The binder covers a long loop on mouse glycine-N-acyltransferase-like protein 3 (Glyatl3), along with an adjacent helix and a little of a strand. All structures and binding effects here are computed estimates, and none has been tested experimentally.

The target sequence is: MLVLKCSTKLFILENMLKSHFPESLKVYGAVMNINRGNPFQKEVVLDSWPNFKVIITRREREAETDNLDHYTNAYAVFYKDIRAYQQLLEEHDVINWDQVFQIQGLQSELYAASKAVAKARLLDLDINLASFKAVHFSPVSSVPDHSFLTGPTPRLTYLSVSDADLLNRTWSRGGNQQCLRYLANLIACFPSVCVRDEKGNPVSWGITDQFATMCHGYTLPDHRRKGYSRLVALTLARKLQSRGFPSQGNVLDDNLASINLLKSVQAEFLPCRFHRLILTPAAFSRQAHL

The starting minibinder is: SEPIDVYVVLTSPDGEETEYINEVSPEMSVREVLEEIARFFGFDPSKFRLTFDGEPLPLDQPLSDLGIEPGATLRIELKE

Predicted complex (target, then binder):
Amino acid sequence: MLVLKCSTKLFILENMLKSHFPESLKVYGAVMNINRGNPFQKEVVLDSWPNFKVIITRREREAETDNLDHYTNAYAVFYKDIRAYQQLLEEHDVINWDQVFQIQGLQSELYAASKAVAKARLLDLDINLASFKAVHFSPVSSVPDHSFLTGPTPRLTYLSVSDADLLNRTWSRGGNQQCLRYLANLIACFPSVCVRDEKGNPVSWGITDQFATMCHGYTLPDHRRKGYSRLVALTLARKLQSRGFPSQGNVLDDNLASINLLKSVQAEFLPCRFHRLILTPAAFSRQAHL
Amino acid sequence: SEPIDVYVVLTSPDGEETEYINEVSPEMSVREVLEEIARFFGFDPSKFRLTFDGEPLPLDQPLSDLGIEPGATLRIELKE
Repeated sequence: MLVLKCSTKLFILENMLKSHFPESLKVYGAVMNINRGNPFQKEVVLDSWPNFKVIITRREREAETDNLDHYTNAYAVFYKDIRAYQQLLEEHDVINWDQVFQIQGLQSELYAASKAVAKARLLDLDINLASFKAVHFSPVSSVPDHSFLTGPTPRLTYLSVSDADLLNRTWSRGGNQQCLRYLANLIACFPSVCVRDEKGNPVSWGITDQFATMCHGYTLPDHRRKGYSRLVALTLARKLQSRGFPSQGNVLDDNLASINLLKSVQAEFLPCRFHRLILTPAAFSRQAHL
Repeated sequence: SEPIDVYVVLTSPDGEETEYINEVSPEMSVREVLEEIARFFGFDPSKFRLTFDGEPLPLDQPLSDLGIEPGATLRIELKE
């Protein structure tokens, strides 16, 4: 087990990860953010250097202040050898198992391998798997073209931290205090785009997460069919690309509105899926029922 | 000073124009406005200029010194 702290090696690693796209994209986004001020207080764990078989990004232990905040306390994983992944997690304290947390990655064996590690460590966990289509935006023009817009001139700007409450209320997996703080931190730390009404309220938006993934795209029902969601998606993709980020996204199979939006902007659907594991210790589930 | 709304017009390489409303502070320099818009849209500000009433704006002067009032139209144009 190696915690990679050398800035020179971390920049070398960032470049090495490009040769492993698409499977390395979550780890790549995290490493890029680590190398650019590290706003989410993350670190890189490897089995070996420079000939690694496993890379895991994690939060620094001192930053894990809420053991129910699985949104923030998320691990990204890339492996060249699934057995090396299992061995690293079985033999070392890479993961803080005494919290609600996530494991994320773009490789199909991730769920089965993580479950096997939990069993080998005699952990009593509930593991919830979600699987998503993975997408990447093709290069977007450096000069904006908004000819697809209909209706009034949009008020196009950033989200502010105070807008996190609206995002929390409109997200199907939100509505709790951990999610509110998580969304506020994403807005504070990472690129966002929104359209506001005349009163200054957001009516269409998108943000970027700790893995440089474009997420939380939403348009209020009364403001749909004006081209705002397309405007937001393309503008955010351009912002990320201009900063050297991969402009990636994830979408559930049943989210037809988002899938149709992505097709309309000719986003590339990748030949892999995004896997998100939410791991809940049994003790936490019993407390939630009291 | 309180922020003001201005229209920002962008011209694509095809000659198509689009506009949006941007909120700016009158104390911002032309350079700061151009750089903020460029950062927002993800383009290189050194390749572009801001114009008002057909004239390039001086980069190091605040908008308030240049007669930029609420509802003004600022144009982002590619340099030669």

Each trial makes replacements in the current lead, initially this starting design. The binder has 80 residues, so higher numbers always belong to the target.

Thr18Gln changes the binder's second strand. The starting design has no reliable pose, so Thr18 has no assignable contacts. The predicted effect is negative, and the start remains the current lead. The variant cannot be placed either, leaving contacts unable to explain the result.

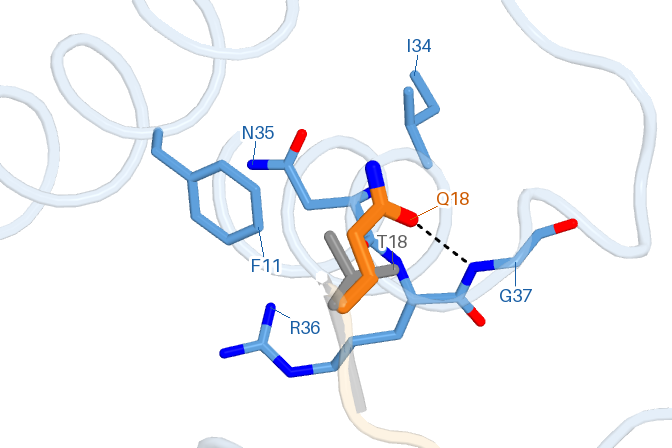
Thr18Gln, with the old side chain overlaid in gray, the new one in orange, and target residues including Ile34, Asn35 and Arg36 in blue. Throughout, dashed lines are the polar contacts of just the one model drawn; the text goes by what most predictions agree on, which may be fewer bonds.

Asp5Glu/Arg39Glu lengthens an acid on the first strand and reverses a charge on the first helix, again with no known prior contacts. Here the predicted effect is positive, making this the current lead. A defined pose appears, with salt bridges from Glu5 to target Arg155 and from Glu39 to Arg243. Charge complementarity probably helps, though neither replacement can take sole credit.

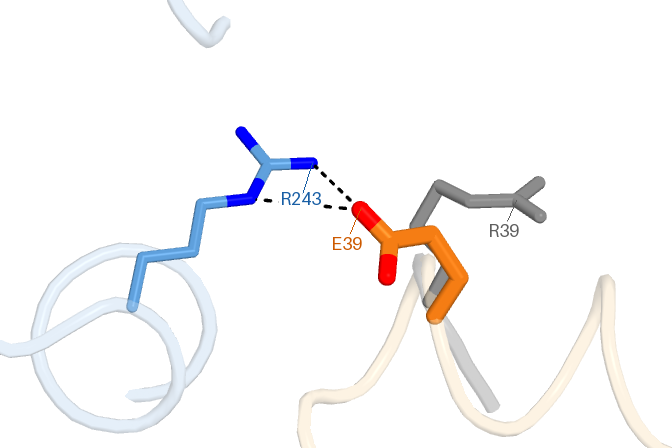
Arg39Glu with target Arg243.

Tyr20His alters a second-strand residue that rests against target Leu156. Its predicted effect is negative, so Tyr20 stays. The model no longer settles on a placement, perhaps because the smaller, more polar ring is a poorer partner for leucine.

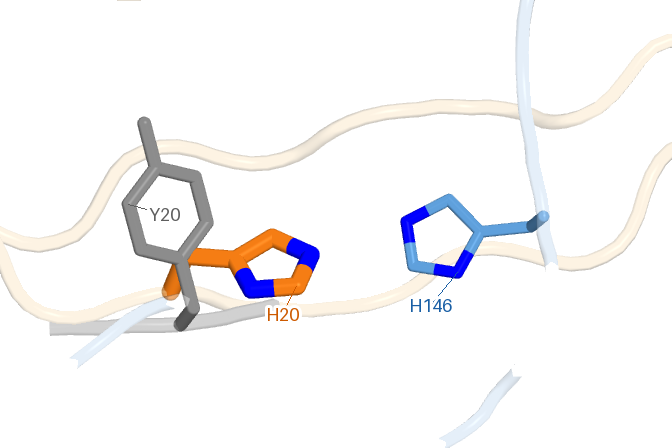
Tyr20His with target His146, the old binder overlaid on the new pose.

Glu5Asp/Glu39Lys changes the acids paired with target Arg155 and Arg243. The predicted effect is strongly negative, and both glutamates are retained. No dependable pose remains. Aspartate may fall short of its partner, while lysine would bring a positive charge toward a basic patch.

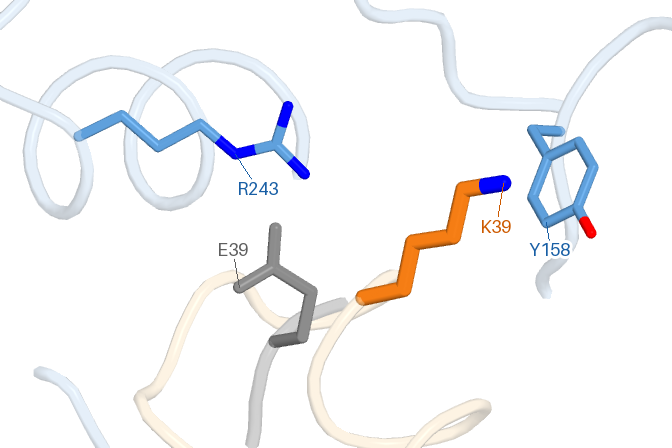
Glu39Lys with target Tyr158 and Arg243.

Thr18Ser removes a methyl group from a residue that now hydrogen-bonds to the backbone of target Pro144 and lies against His146. The variant is dropped with a strongly negative predicted effect. Its placement is uncertain even though the hydroxyl survives, suggesting that threonine's branched shape supports the packing or the strand itself.

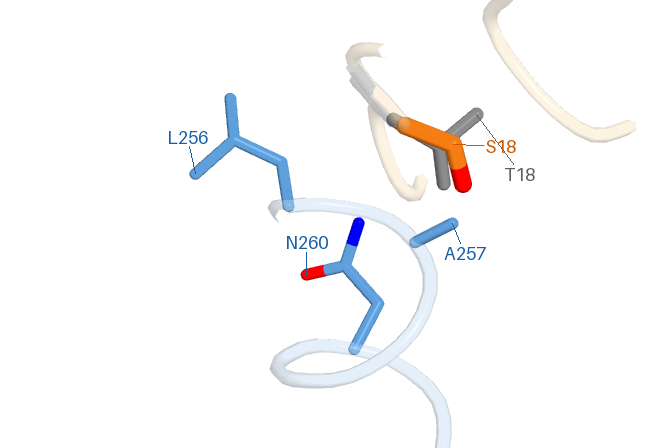
Thr18Ser with target Leu256, Ala257 and Asn260, the old binder overlaid on the new pose.

Ser12Val/Asn22Phe replaces two polar strand residues: Ser12 grazes target Val143, and Asn22 has no consistent partner. A strongly positive predicted effect makes this the current lead. Val12 nestles against Val143 and Asp145, and Phe22 against Leu156. Binder Phe40 also gains a backbone hydrogen bond to Lys239, and binder Phe43 meets Pro144. Together the replacements probably bury more nonpolar surface.

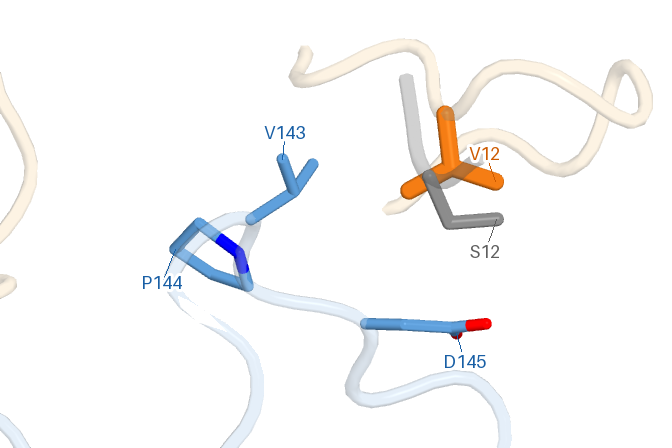
Ser12Val with target Val143, Pro144 and Asp145.

Glu36Met/Phe43Tyr changes a helix residue that brushes target Tyr158 and the loop residue on Pro144. This time the predicted effect is negative, and neither is kept. Met36 finds no steady partner, Tyr43 lies against Arg238 instead, and binder Leu10 also loses Pro144. New contacts elsewhere on the target loop apparently do not compensate for the lost packing.

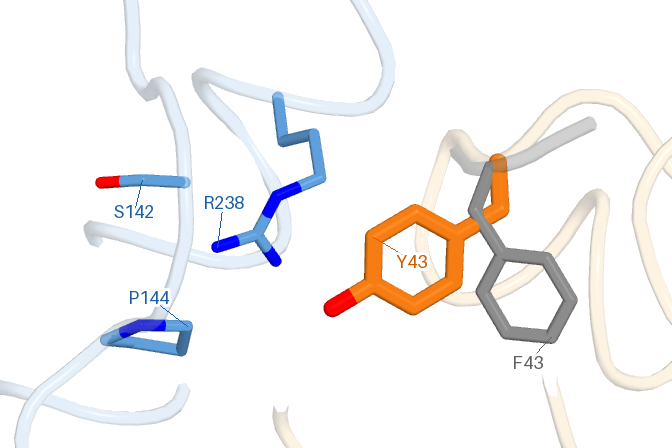
Phe43Tyr with target Ser142, Pro144 and Arg238.

Val12Ser/Phe41Thr replaces the valine on target Val143 and Asp145, plus a helix residue touching Pro144, His146, Leu156 and Thr235. The predicted effect is strongly negative, leaving the current lead in place. Both new residues only skim the target, the binder shifts, and the Glu5 salt bridge disappears. Losing a ring that spans the target's loop and helix plausibly contributes, alongside the loss of valine.

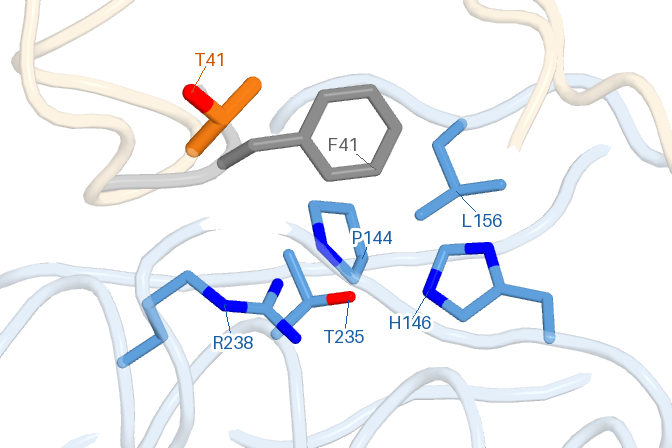
Phe41Thr with target Pro144, His146, Leu156, Thr235 and Arg238.

Val12Gln/Glu36Met changes that same valine and the glutamate at the edge of target Tyr158. The predicted effect is about neutral, so the current lead stands. Gln12 contacts Asp145 and Ser147 and hydrogen-bonds to the backbone of His146 and Ser147, while Met36 hardly reaches Tyr158. The new bonds may offset packing lost by binder Thr18 and Phe41.

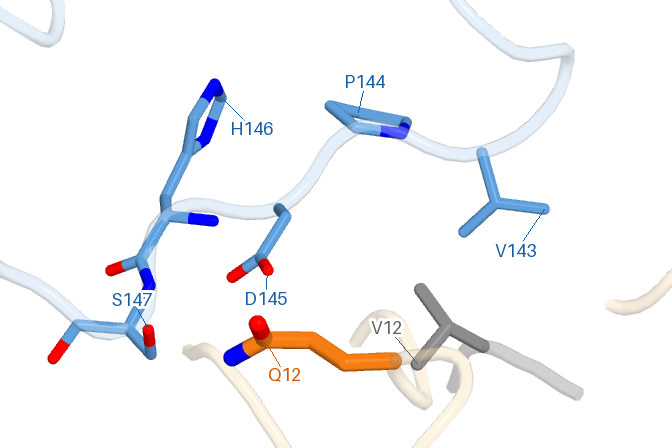
Val12Gln with target residues Val143 through Ser147.

Val12Ser/Gly42Asn pairs replacement of the valine with that of a loop glycine lightly touching target Arg238, Lys239 and Ser242. Both are discarded after a strongly negative predicted effect. There is no trustworthy pose to inspect. Serine may give up useful contact, and asparagine may strain a turn suited to glycine.

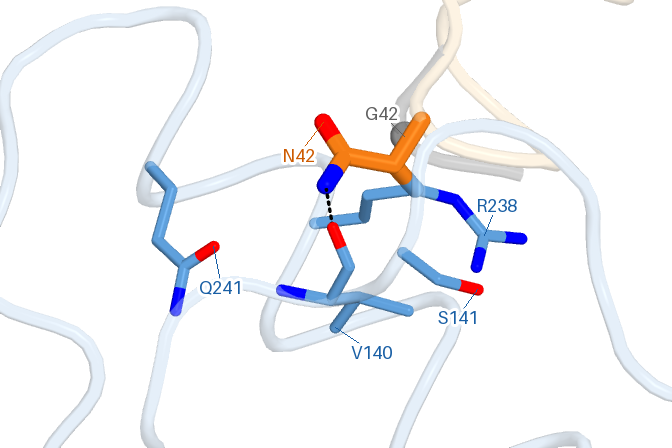
Gly42Asn with target Val140, Ser141, Arg238 and Gln241, the old binder overlaid on the new pose.

Glu16Arg/Glu36Phe replaces acids in marginal contact with target Ser147 and Tyr158, respectively. The predicted effect is positive, and the variant becomes the current lead. From the second strand, Arg16 forms a salt bridge with Asp145 and a hydrogen bond to Ser147. Phe36 rests on Tyr158, and binder Phe48 picks up Val143. Better charge matching, aromatic packing or both could explain the gain.

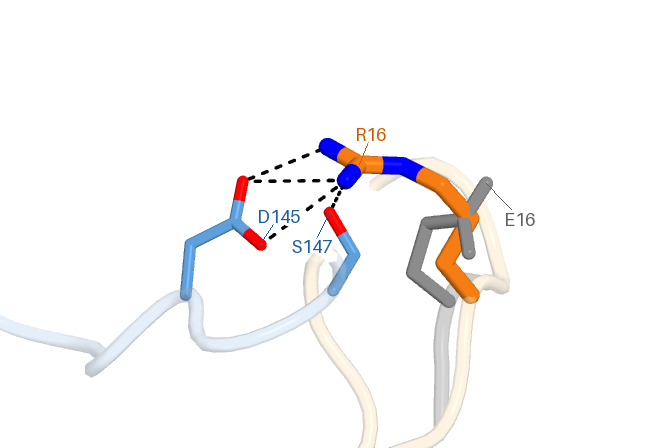
Glu16Arg with target Asp145 and Ser147.

Thr18Asn/Phe40Met changes the threonine on target His146 and a helix residue seated among Leu156, Thr157, Tyr158, Val193 and Thr235. With a negative predicted effect, the pair is set aside. Asn18 adds hydrogen bonds to the His146 backbone and Ser147, but Met40 loses Tyr158 and the backbone bond to Lys239. Binder Tyr20, Phe41 and Phe48 also lose some packing, which may outweigh the added bonds.

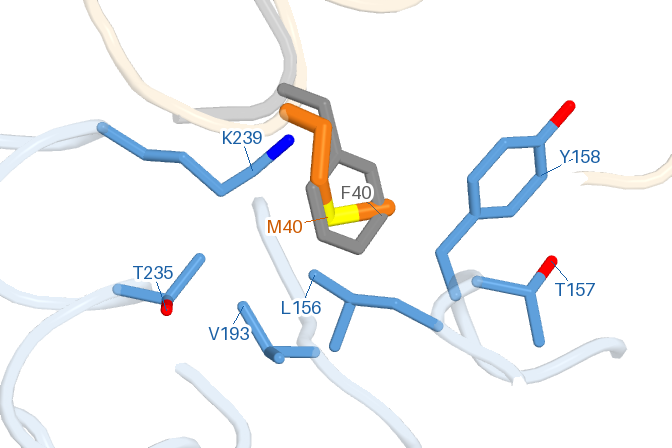
Phe40Met with target Leu156, Thr157, Tyr158, Val193, Thr235 and Lys239.

Tyr20Leu/Phe40Pro replaces that phenylalanine and the tyrosine that now hydrogen-bonds to target His146 and touches Leu156. The predicted effect is strongly negative, so both aromatics stay. In a shifted pose, Leu20 meets His146, Pro154 and Leu231 without the hydrogen bond, and Pro40 packs only against Leu156 and Thr235. Proline may also distort the binder's helix.

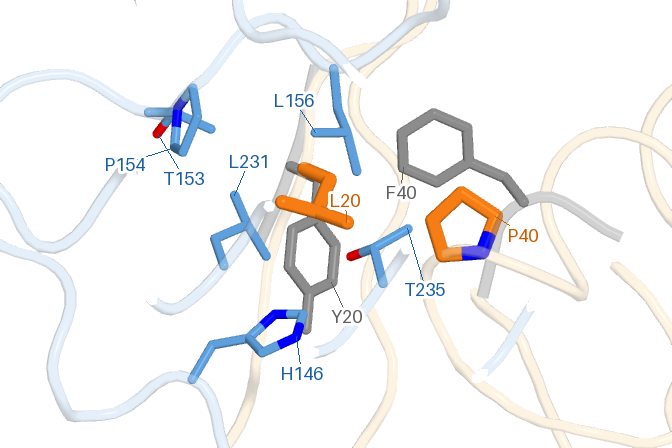
Tyr20Leu/Phe40Pro with target residues including His146, Leu156, Leu231 and Thr235, the old binder overlaid on the new pose.

Phe40Gln changes only the ring lying among target Leu156, Tyr158, Val193 and their neighbors. Its predicted effect is strongly negative, and it is not carried forward. The binder can no longer be placed with confidence, probably because a polar amide suits this largely nonpolar site poorly.

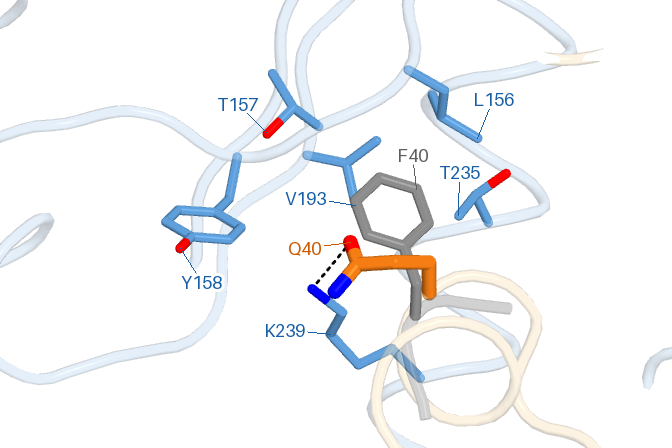
Phe40Gln with target Leu156, Thr157, Tyr158, Val193, Thr235 and Lys239.

The best design overall carries Asp5Glu/Ser12Val/Glu16Arg/Asn22Phe/Glu36Phe/Arg39Glu. Its interface is confidently modeled, and the predicted effect relative to the start is strongly positive.

Its sequence is: SEPIEVYVVLTVPDGRETEYIFEVSPEMSVREVLEFIAEFFGFDPSKFRLTFDGEPLPLDQPLSDLGIEPGATLRIELKE

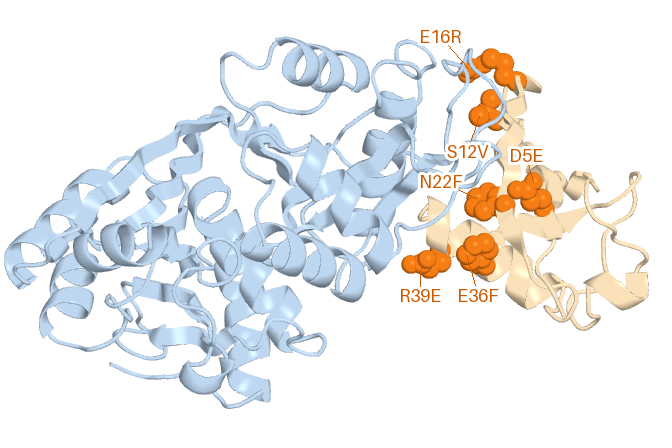
The final complex, with the target in pale blue, the binder in pale orange and side chains that differ from the start as orange spheres.

For this target, the predictions favor an aromatic center. Binder Phe40 and Phe41 span the target's loop and helix, Tyr20 and Phe22 join them around Leu156, and Phe36 covers Tyr158. Binder Ile21 adds backbone hydrogen bonds to Pro154 and Leu156. Along target Val143 to His146, the favored binder residues are branched Thr18 and nonpolar Leu10, Val12, Phe43 and Phe48, although glutamine at position 12 appears tolerable alongside Met36.

Around that center, the models prefer complementary charges: binder Glu5 for Arg155, Glu39 for Lys239 and Arg243, and Arg16 for Asp145. All retained replacements come in pairs, so their individual contributions remain uncertain. The clearest things to avoid, judging from single replacements, are glutamine at binder position 40, histidine at 20, and serine or glutamine at 18. Paired trials also argue against a positive charge at 39, serine at 12, proline at 40 and a small polar residue at 41.